Shaping a nanobody interface for a Phaeodactylibacter histidyl-tRNA synthetase

A site that mixes nonpolar side chains with histidines, acids and bases poses a chemical problem: a binder must cover the oily surface while compensating any polar groups it takes out of water. Here the binder is a nanobody, and the target is histidyl-tRNA synthetase from Phaeodactylibacter, possibly a single domain of it. All structures and binding effects described are computed predictions, not measurements.

Target sequence: MKYRRLRNEELKELEKEFINFLAANQVTADDWKKIKEEDNDKADRLIEIFSDMVFDKVLEDVEYLEHKTPHDLKAFRFGEEQAEMNGLKIEGESSVDLTQQQSPQQMQEQLKLTGARLKLYTAEKKYAESRKMEIFHLMEGGALISRDGALFKSLESLKA

Starting nanobody: EVQLVESGGGLVQAGGSLRLSCAASGSITSSTLLRWYRQAPGKQRELVASISGSGDTDYVDSVKGRFTISRDNAENTLYLQMNSLKPEDTAVYYCWDYDVSRFGNDYWGQGTQVTVSS

The predicted pose of the binder on its target:
């Protein structure tokens, strides 16, 4: 198993895809019912194979991720050989929440009240194991897919 | 740089229990992915259990129902409660950490020996 087993909630959302997977492996609905009842190890192996196929497909297509907290925004872009990260964080104590919509002037006024400030930061990394595995670890750490990379591109444009 | 230090290993009879701890020198937060791995002599290192930043857990089939992974972010500590231990669980156990905030660096502990006698 390369990634992880899909959770029951995830399998329910992918029920049609799983049925198609079973059919492609010559496992009928009756066969599957018997396997679940009589051979739990085989049932688990089938789910693990399906899970790896699903993750491989999803991870192949990911180009951007983002991770947002009230005081820290991170945006990631995944190239063939390395990943890049643009970040924006609040330094100091503040009630400003970077995940909320607000005017830049209103945000700056709020930050000034407590002496906090915004800091841009960047990083890059060559993949330790693989591109897919890096994306998988970040998503398991709470990063979300960003289809258009808007946050990454916005932070990129702010670099001097 | 993060240092991870495991403790709680030792010798135990089959059917017994152990609780492993892993203390991190850096902050453990909702962005931190934590895992336990193990390596028996002459075998490849294998994943045992994983806990996501949101608290979702995953286990390898051979330990399901017997082992429980947990985390205490305030104490920067990862745990593995191991119950109903079998001789097949004999290995060096490693903690592992990956964090979105540290982008790109995974860290390994030095390992703690668990020996289960028949």
């Amino acid at each position: 198993m390369k990634y992880r087993r899909l959770r029951n909630e995830e399998l329910k959302e992918l029920e049609k895809e799983f049925i198609n997977f079973l059919a492609a492996n010559q496992v009928t609905a009756d066969d599957w019912k018997k396997i679940k009842e009589e051979d739990n190890d085989k049932a688990d192996r089938l789910i693990e194979i399906f899970s790896d196929m699903v993750f491989d497909k999803v991870l192949e297509d990911v180009e951007y991720l983002e991770h947002k907290t009230p005081h820290d925004l991170k945006a990631f872009r995944f190239g063939e050989e390395q990943a890049e990260m643009n970040g924006l964080k609040i330094e100091g104590e503040s009630s400003v929440d970077l995940t909320q919509q607000q005017s830049p002037q209103q945000m700056q006024e709020q930050l000034k009240l407590t002496g906090a400030r915004l800091k841009l930061y960047t990083a890059e990394k060559k993949y330790a194991e693989s591109r897919k595995m890096e994306i998988f670890h970040l998503m398991e750490g709470g990063a979300l897919i960003s289809r258009d990379g808007a946050l990454f591109k916005s932070l990129e444009s702010l670099k001097a | 740089e993060v240092q991870l230090v495991e403790s709680g290993g030792g010798l135990v009879q089959a059917g017994g229990s152990l609780r492993l701890s892993c203390a991190a020198s850096g902050s453990i937060t909702s962005s931190t992915l934590l895992r336990w791995y193990r390596q028996a002599p002459g075998k490849q290192r294998e994943l045992v259990a994983s806990i996501s930043g949101s608290g979702d857990t995953d286990y390898v089939d051979s330990v399901k129902g017997r082992f429980t992974i947990s985390r205490d972010n305030a104490e920067n500590t990862l745990y593995l409660q191991m119950n109903s231990l079998k001789p097949e669980d004999t290995a060096v156990y490693y903690c592992w950490d990956y964090d979105v905030s540290r982008f790109g660096n995974d860290y390994w502990g030095q390992g703690t020996q668990v020996t289960v006698s028949s």

Numbering runs sequentially along each chain, without an antibody scheme. At the start, the nanobody's CDR1 loop lies against target H137 and E140, CDR2 meets target R7, and CDR3 covers the surface around target F76, K125 and L138. This design is the first running best.

The first mutant changes G to P at position 104 in CDR3, and the modelled interface deteriorates sharply. The glycine backbone hydrogen-bonds to target K125, whereas the proline mutant has no reliable placement. Proline restricts the backbone and lacks an amide hydrogen, which may disturb the loop in this sequence context.

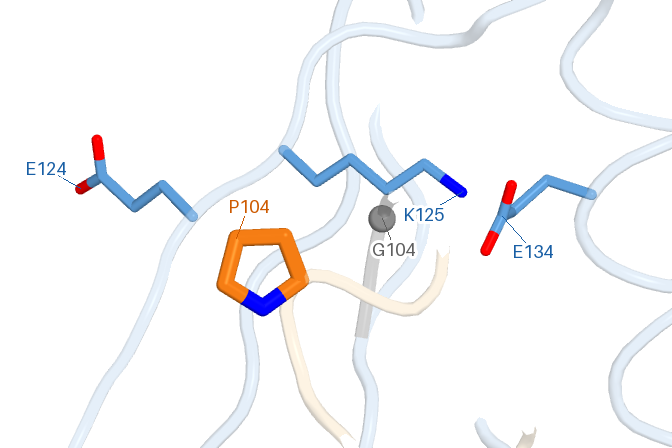
G to P at position 104 near target E124, K125 and E134, with the old residue gray, the new one orange and target residues blue. Only one of the repeated predictions is pictured each time, with dashes for its possible hydrogen bonds; only those that persist from model to model count as bonds in the text.

With F to N at position 103 in CDR3, the modelled interface deteriorates. The phenylalanine rests against target F76, A83, E84, M85, A123, E124 and K125. The mutant's position is uncertain, but a small polar amide would probably cover the nonpolar parts of that surface poorly.

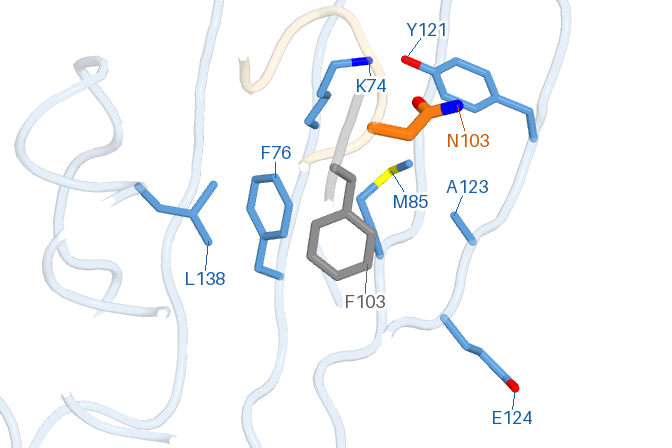
F to N at position 103, with target F76, M85, A123 and L138.

Pairing S to R at position 31 in CDR1 with V to A at position 100 in CDR3 brings a large deterioration. The serine only grazes target H67 and G141, while the valine fits against target H67, F76, L138 and G141. No dependable arrangement emerges, and lost nonpolar bulk cannot be separated from the arrival of a large cation.

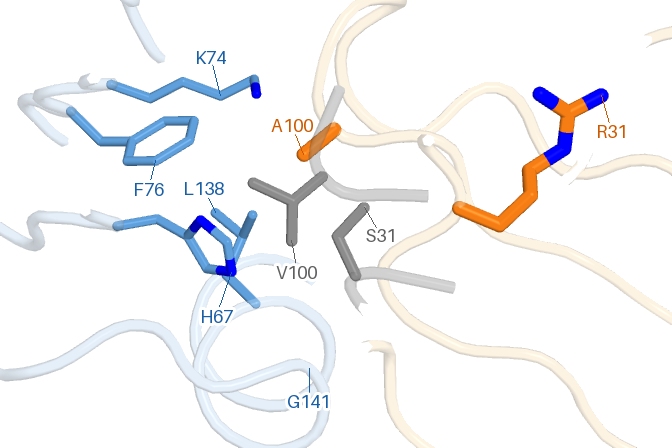
S to R at position 31 and V to A at position 100, with target H67, K74, F76, L138 and G141.

The edit F to L at position 103 makes the modelled interface deteriorate severely. Leucine is hydrophobic, yet the ring's contacts around target F76 and M85 give way to an unresolved complex. This suggests that flat aromatic shape matters, although the contacts do not explain why leucine fares worse than asparagine.

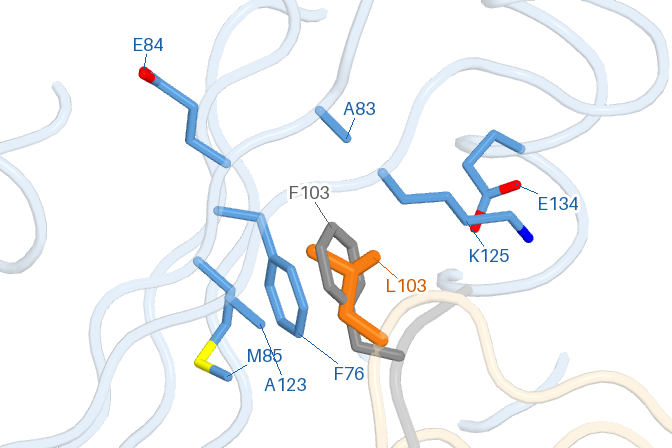
F to L at position 103, with target F76, A83, M85, A123 and K125.

Changing I to F at position 28 in CDR1 improves the modelled interface, and this mutant becomes the running best. Neither residue touches the target consistently, so contacts leave the gain unexplained. An indirect effect on loop shape is possible.

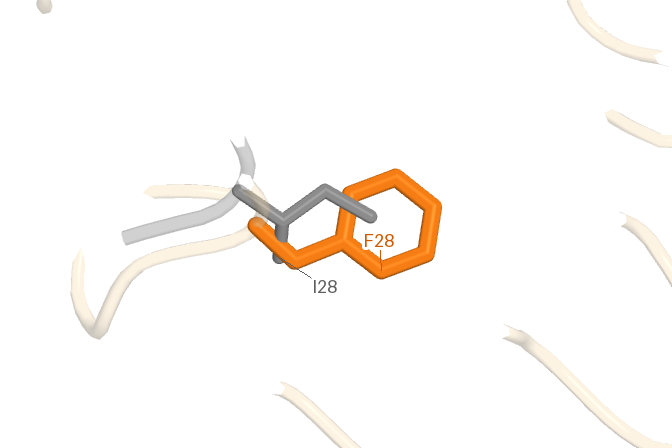
I to F at position 28, with no target residue close enough to draw.

With F28 carried forward, S to D at position 31 causes the modelled interface to deteriorate. In place of serine's light contact, aspartate forms a salt bridge with target K74 but also approaches the negative target D72. Binder R35 loses its hydrogen bond to target H137, and binder D56 leaves target R7. These costs apparently outweigh both the bridge and the separation of binder D61 from like-charged target E48.

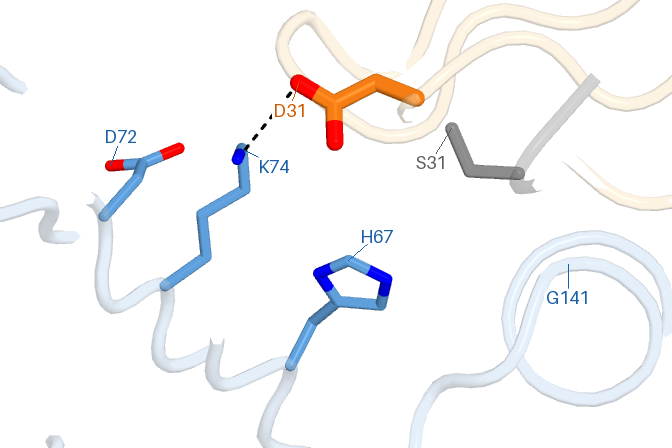
S to D at position 31, with target H67, D72, K74 and G141.

When S to D at position 31 comes with N to H at position 105 in CDR3, the modelled interface again deteriorates. The aspartate has the same mixed charge environment, and histidine, like asparagine, merely brushes target K125. Binder D61 gains a salt bridge to target R5, while binder D56 loses contact with target R7.

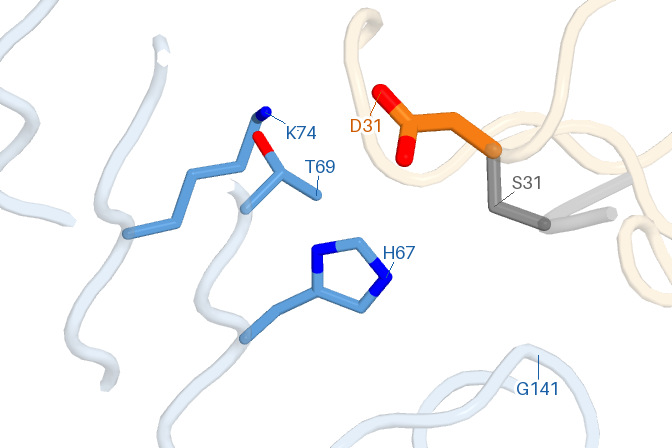
S to D at position 31, with target H67, T69, K74 and G141.

The next mutant combines S to D at position 31, G to P at position 104 and N to H at position 105, and the modelled interface improves greatly. All three edits join F28 in the running best. Binder D31 now hydrogen-bonds to target H67, and the proline lies against target A123 and K125, replacing glycine's backbone bond. Binder H105 has no persistent contact, binder D106 gains a salt bridge to target K125, and binder F103 leaves target A83.

Only the proline distinguishes this mutant from the previous one, so it makes the difference in this background. Yet it is harmful on its own in the starting design. Its rigidity seems to help only alongside one or more of F28, D31 and H105, which shows why the effects of edits cannot simply be added.

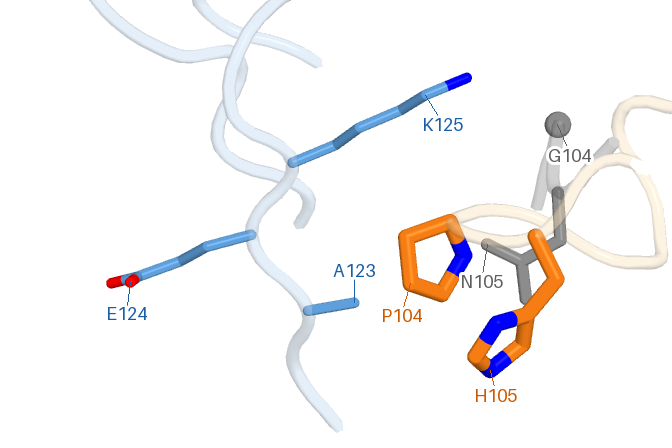
G to P at position 104 and N to H at position 105 near target A123, E124 and K125, with the old binder laid onto the new pose.

Making S to G at position 101 together with D to S at position 106, both in CDR3, produces a steep deterioration. The original serine skims target K74 and the aspartate pairs with target K125, but the mutant cannot be placed with confidence. Loss of the charge, a more flexible loop or both could be responsible.

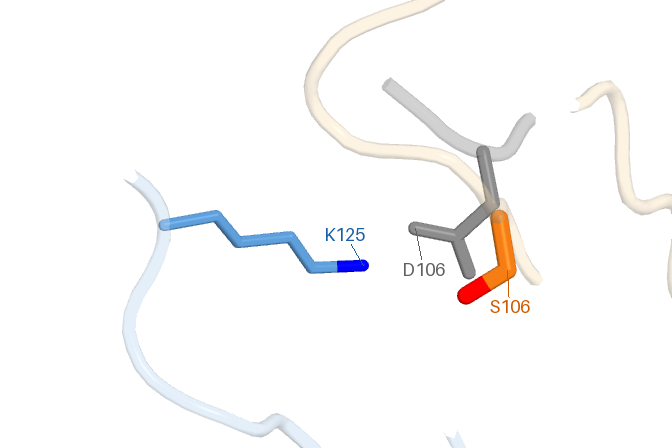
D to S at position 106, with target K125.

In CDR2, D to E at position 58 plus Y to L at position 59 makes the modelled interface deteriorate. The longer acid keeps the salt bridge to target R7 and reaches target M1 and R4, but comes near target E48. Leucine gives up tyrosine's faint contact with target M1. Binder L33 gains contact with target E140, while binder R35 stops packing against target H137. Repulsion from target E48 may contribute, though neither edit is isolated.

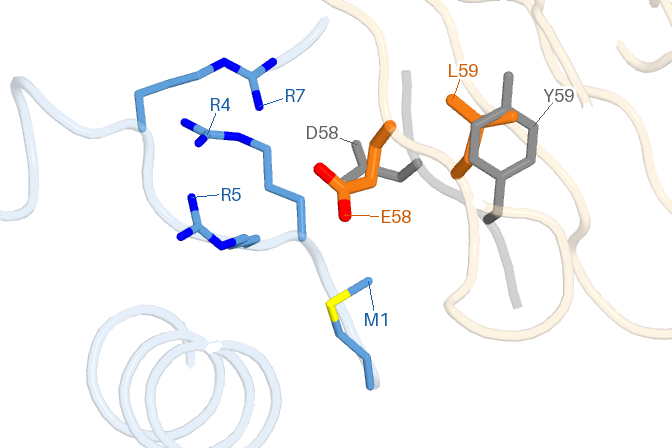
D to E at position 58 and Y to L at position 59, with target M1, R4, R5 and R7.

Under the CDR3 edits W to E at position 96, Y to L at position 98 and V to L at position 100, the modelled interface deteriorates heavily. Beforehand, both aromatics press against target H137, the tyrosine hydrogen-bonds to target E134, and the valine meets target H67, F76 and L138. Afterwards there is no trustworthy complex. Removing the rings is plausibly costly, but the individual effects are unknown.

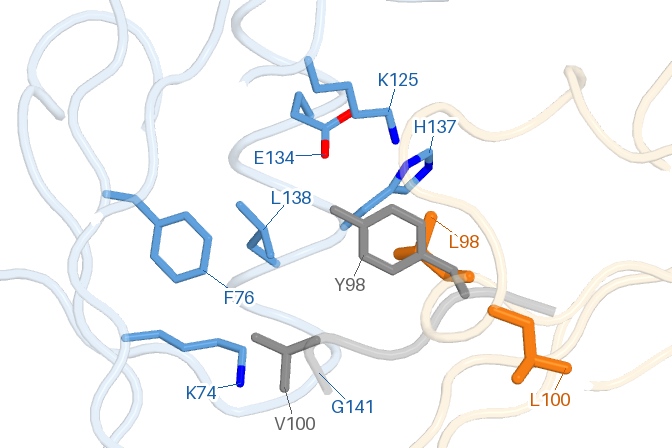
Y to L at position 98 and V to L at position 100, laid onto the earlier pose near target F76, E134, H137 and L138.

On its own, Y to A at position 98 leads the modelled interface to deteriorate. Tyrosine's hydrogen bond to target E134 and its packing against target E134, H137 and L138 give way to glancing contacts with target E140 and G141. The nanobody shifts: its L33 and R35 leave target H137, and R35 pairs with target E140 while nearing the positive target R4. The tyrosine therefore appears to help set the binder's orientation.

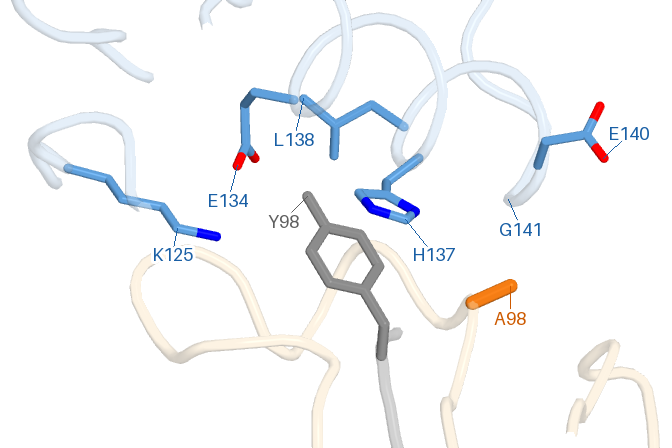
Y to A at position 98, with target E134, H137, L138, E140 and G141.

A mutant with D to E at position 56, Y to D at position 98 and F to L at position 103 shows a large deterioration. It lengthens the acid paired with target R7 and removes the rings beside target H137 and F76, and its placement is unresolved. This fits the earlier single edits at positions 98 and 103 but says little about position 56.

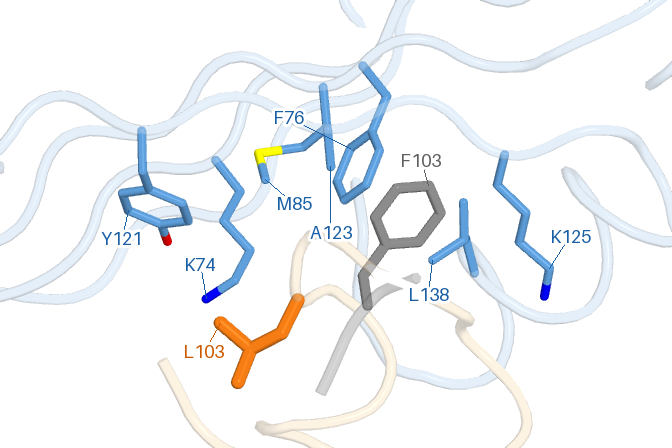
F to L at position 103, with target F76, M85, A123, K125 and L138.

With L to Y at position 33, Y to L at position 98 and D to E at position 106, the modelled interface deteriorates greatly. The original leucine touches target H137, the tyrosine bonds to target E134, and the aspartate pairs with target K125. The new contacts cannot be read reliably, so crowding, a lost ring and altered charge spacing all remain possible causes.

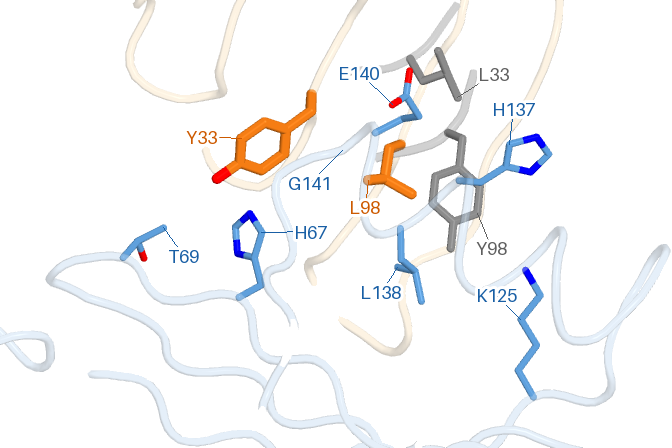
L to Y at position 33 and Y to L at position 98, with target H137, L138, E140 and G141.

Combining Y to T at position 59 in CDR2 with D to S at position 99 in CDR3 improves the modelled interface, and both edits are kept. Threonine, like tyrosine, only grazes target M1, and neither residue at position 99 holds a target contact. Elsewhere, binder L33 gains packing against target E140 and binder V100 against target G141. The benefit looks indirect and cannot be assigned to either edit alone.

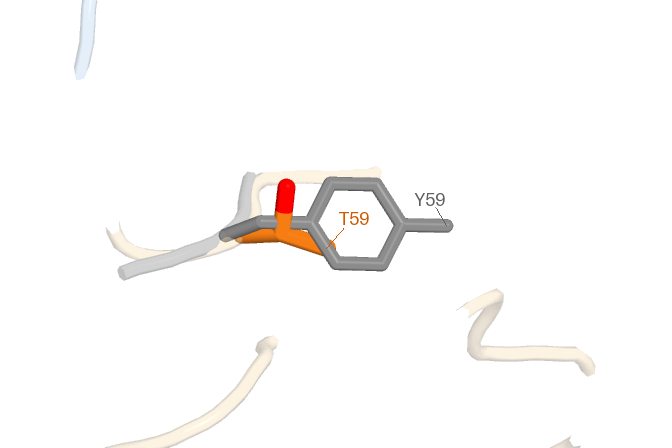
Y to T at position 59, with no target residue near enough to show.

This last mutant is the overall best, with a modelled interface that is confidently predicted and greatly improved over the start. It carries F28, D31, T59, S99, P104 and H105.

Final nanobody: EVQLVESGGGLVQAGGSLRLSCAASGSFTSDTLLRWYRQAPGKQRELVASISGSGDTDTVDSVKGRFTISRDNAENTLYLQMNSLKPEDTAVYYCWDYSVSRFPHDYWGQGTQVTVSS

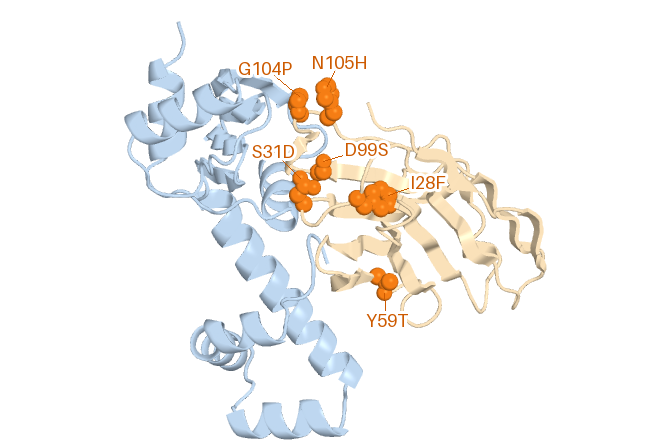
The final complex, with the target pale blue, the binder pale orange and side chains that differ from the start as orange spheres.

For this target, the predictions favor an aromatic and nonpolar CDR3 core. Binder F103 supplies a ring against target F76 and M85, and binder Y98 combines a ring against target H137 and L138 with a hydrogen bond to target E134. Binder W96 and the compact V100 complete that core, although neither is tested alone. Around it, binder L33 and R35 meet target H137, the short acids D56 and D58 pair with target R7, and binder K64 pairs with target E48. Proline at binder position 104 is favored against target A123 and K125 in the company of F28, D31 and H105. The predictions argue against shrinking the aromatics at positions 98 and 103, introducing that proline alone, or bringing an acid close to target D72 or nearer to target E48, even when it also forms a salt bridge.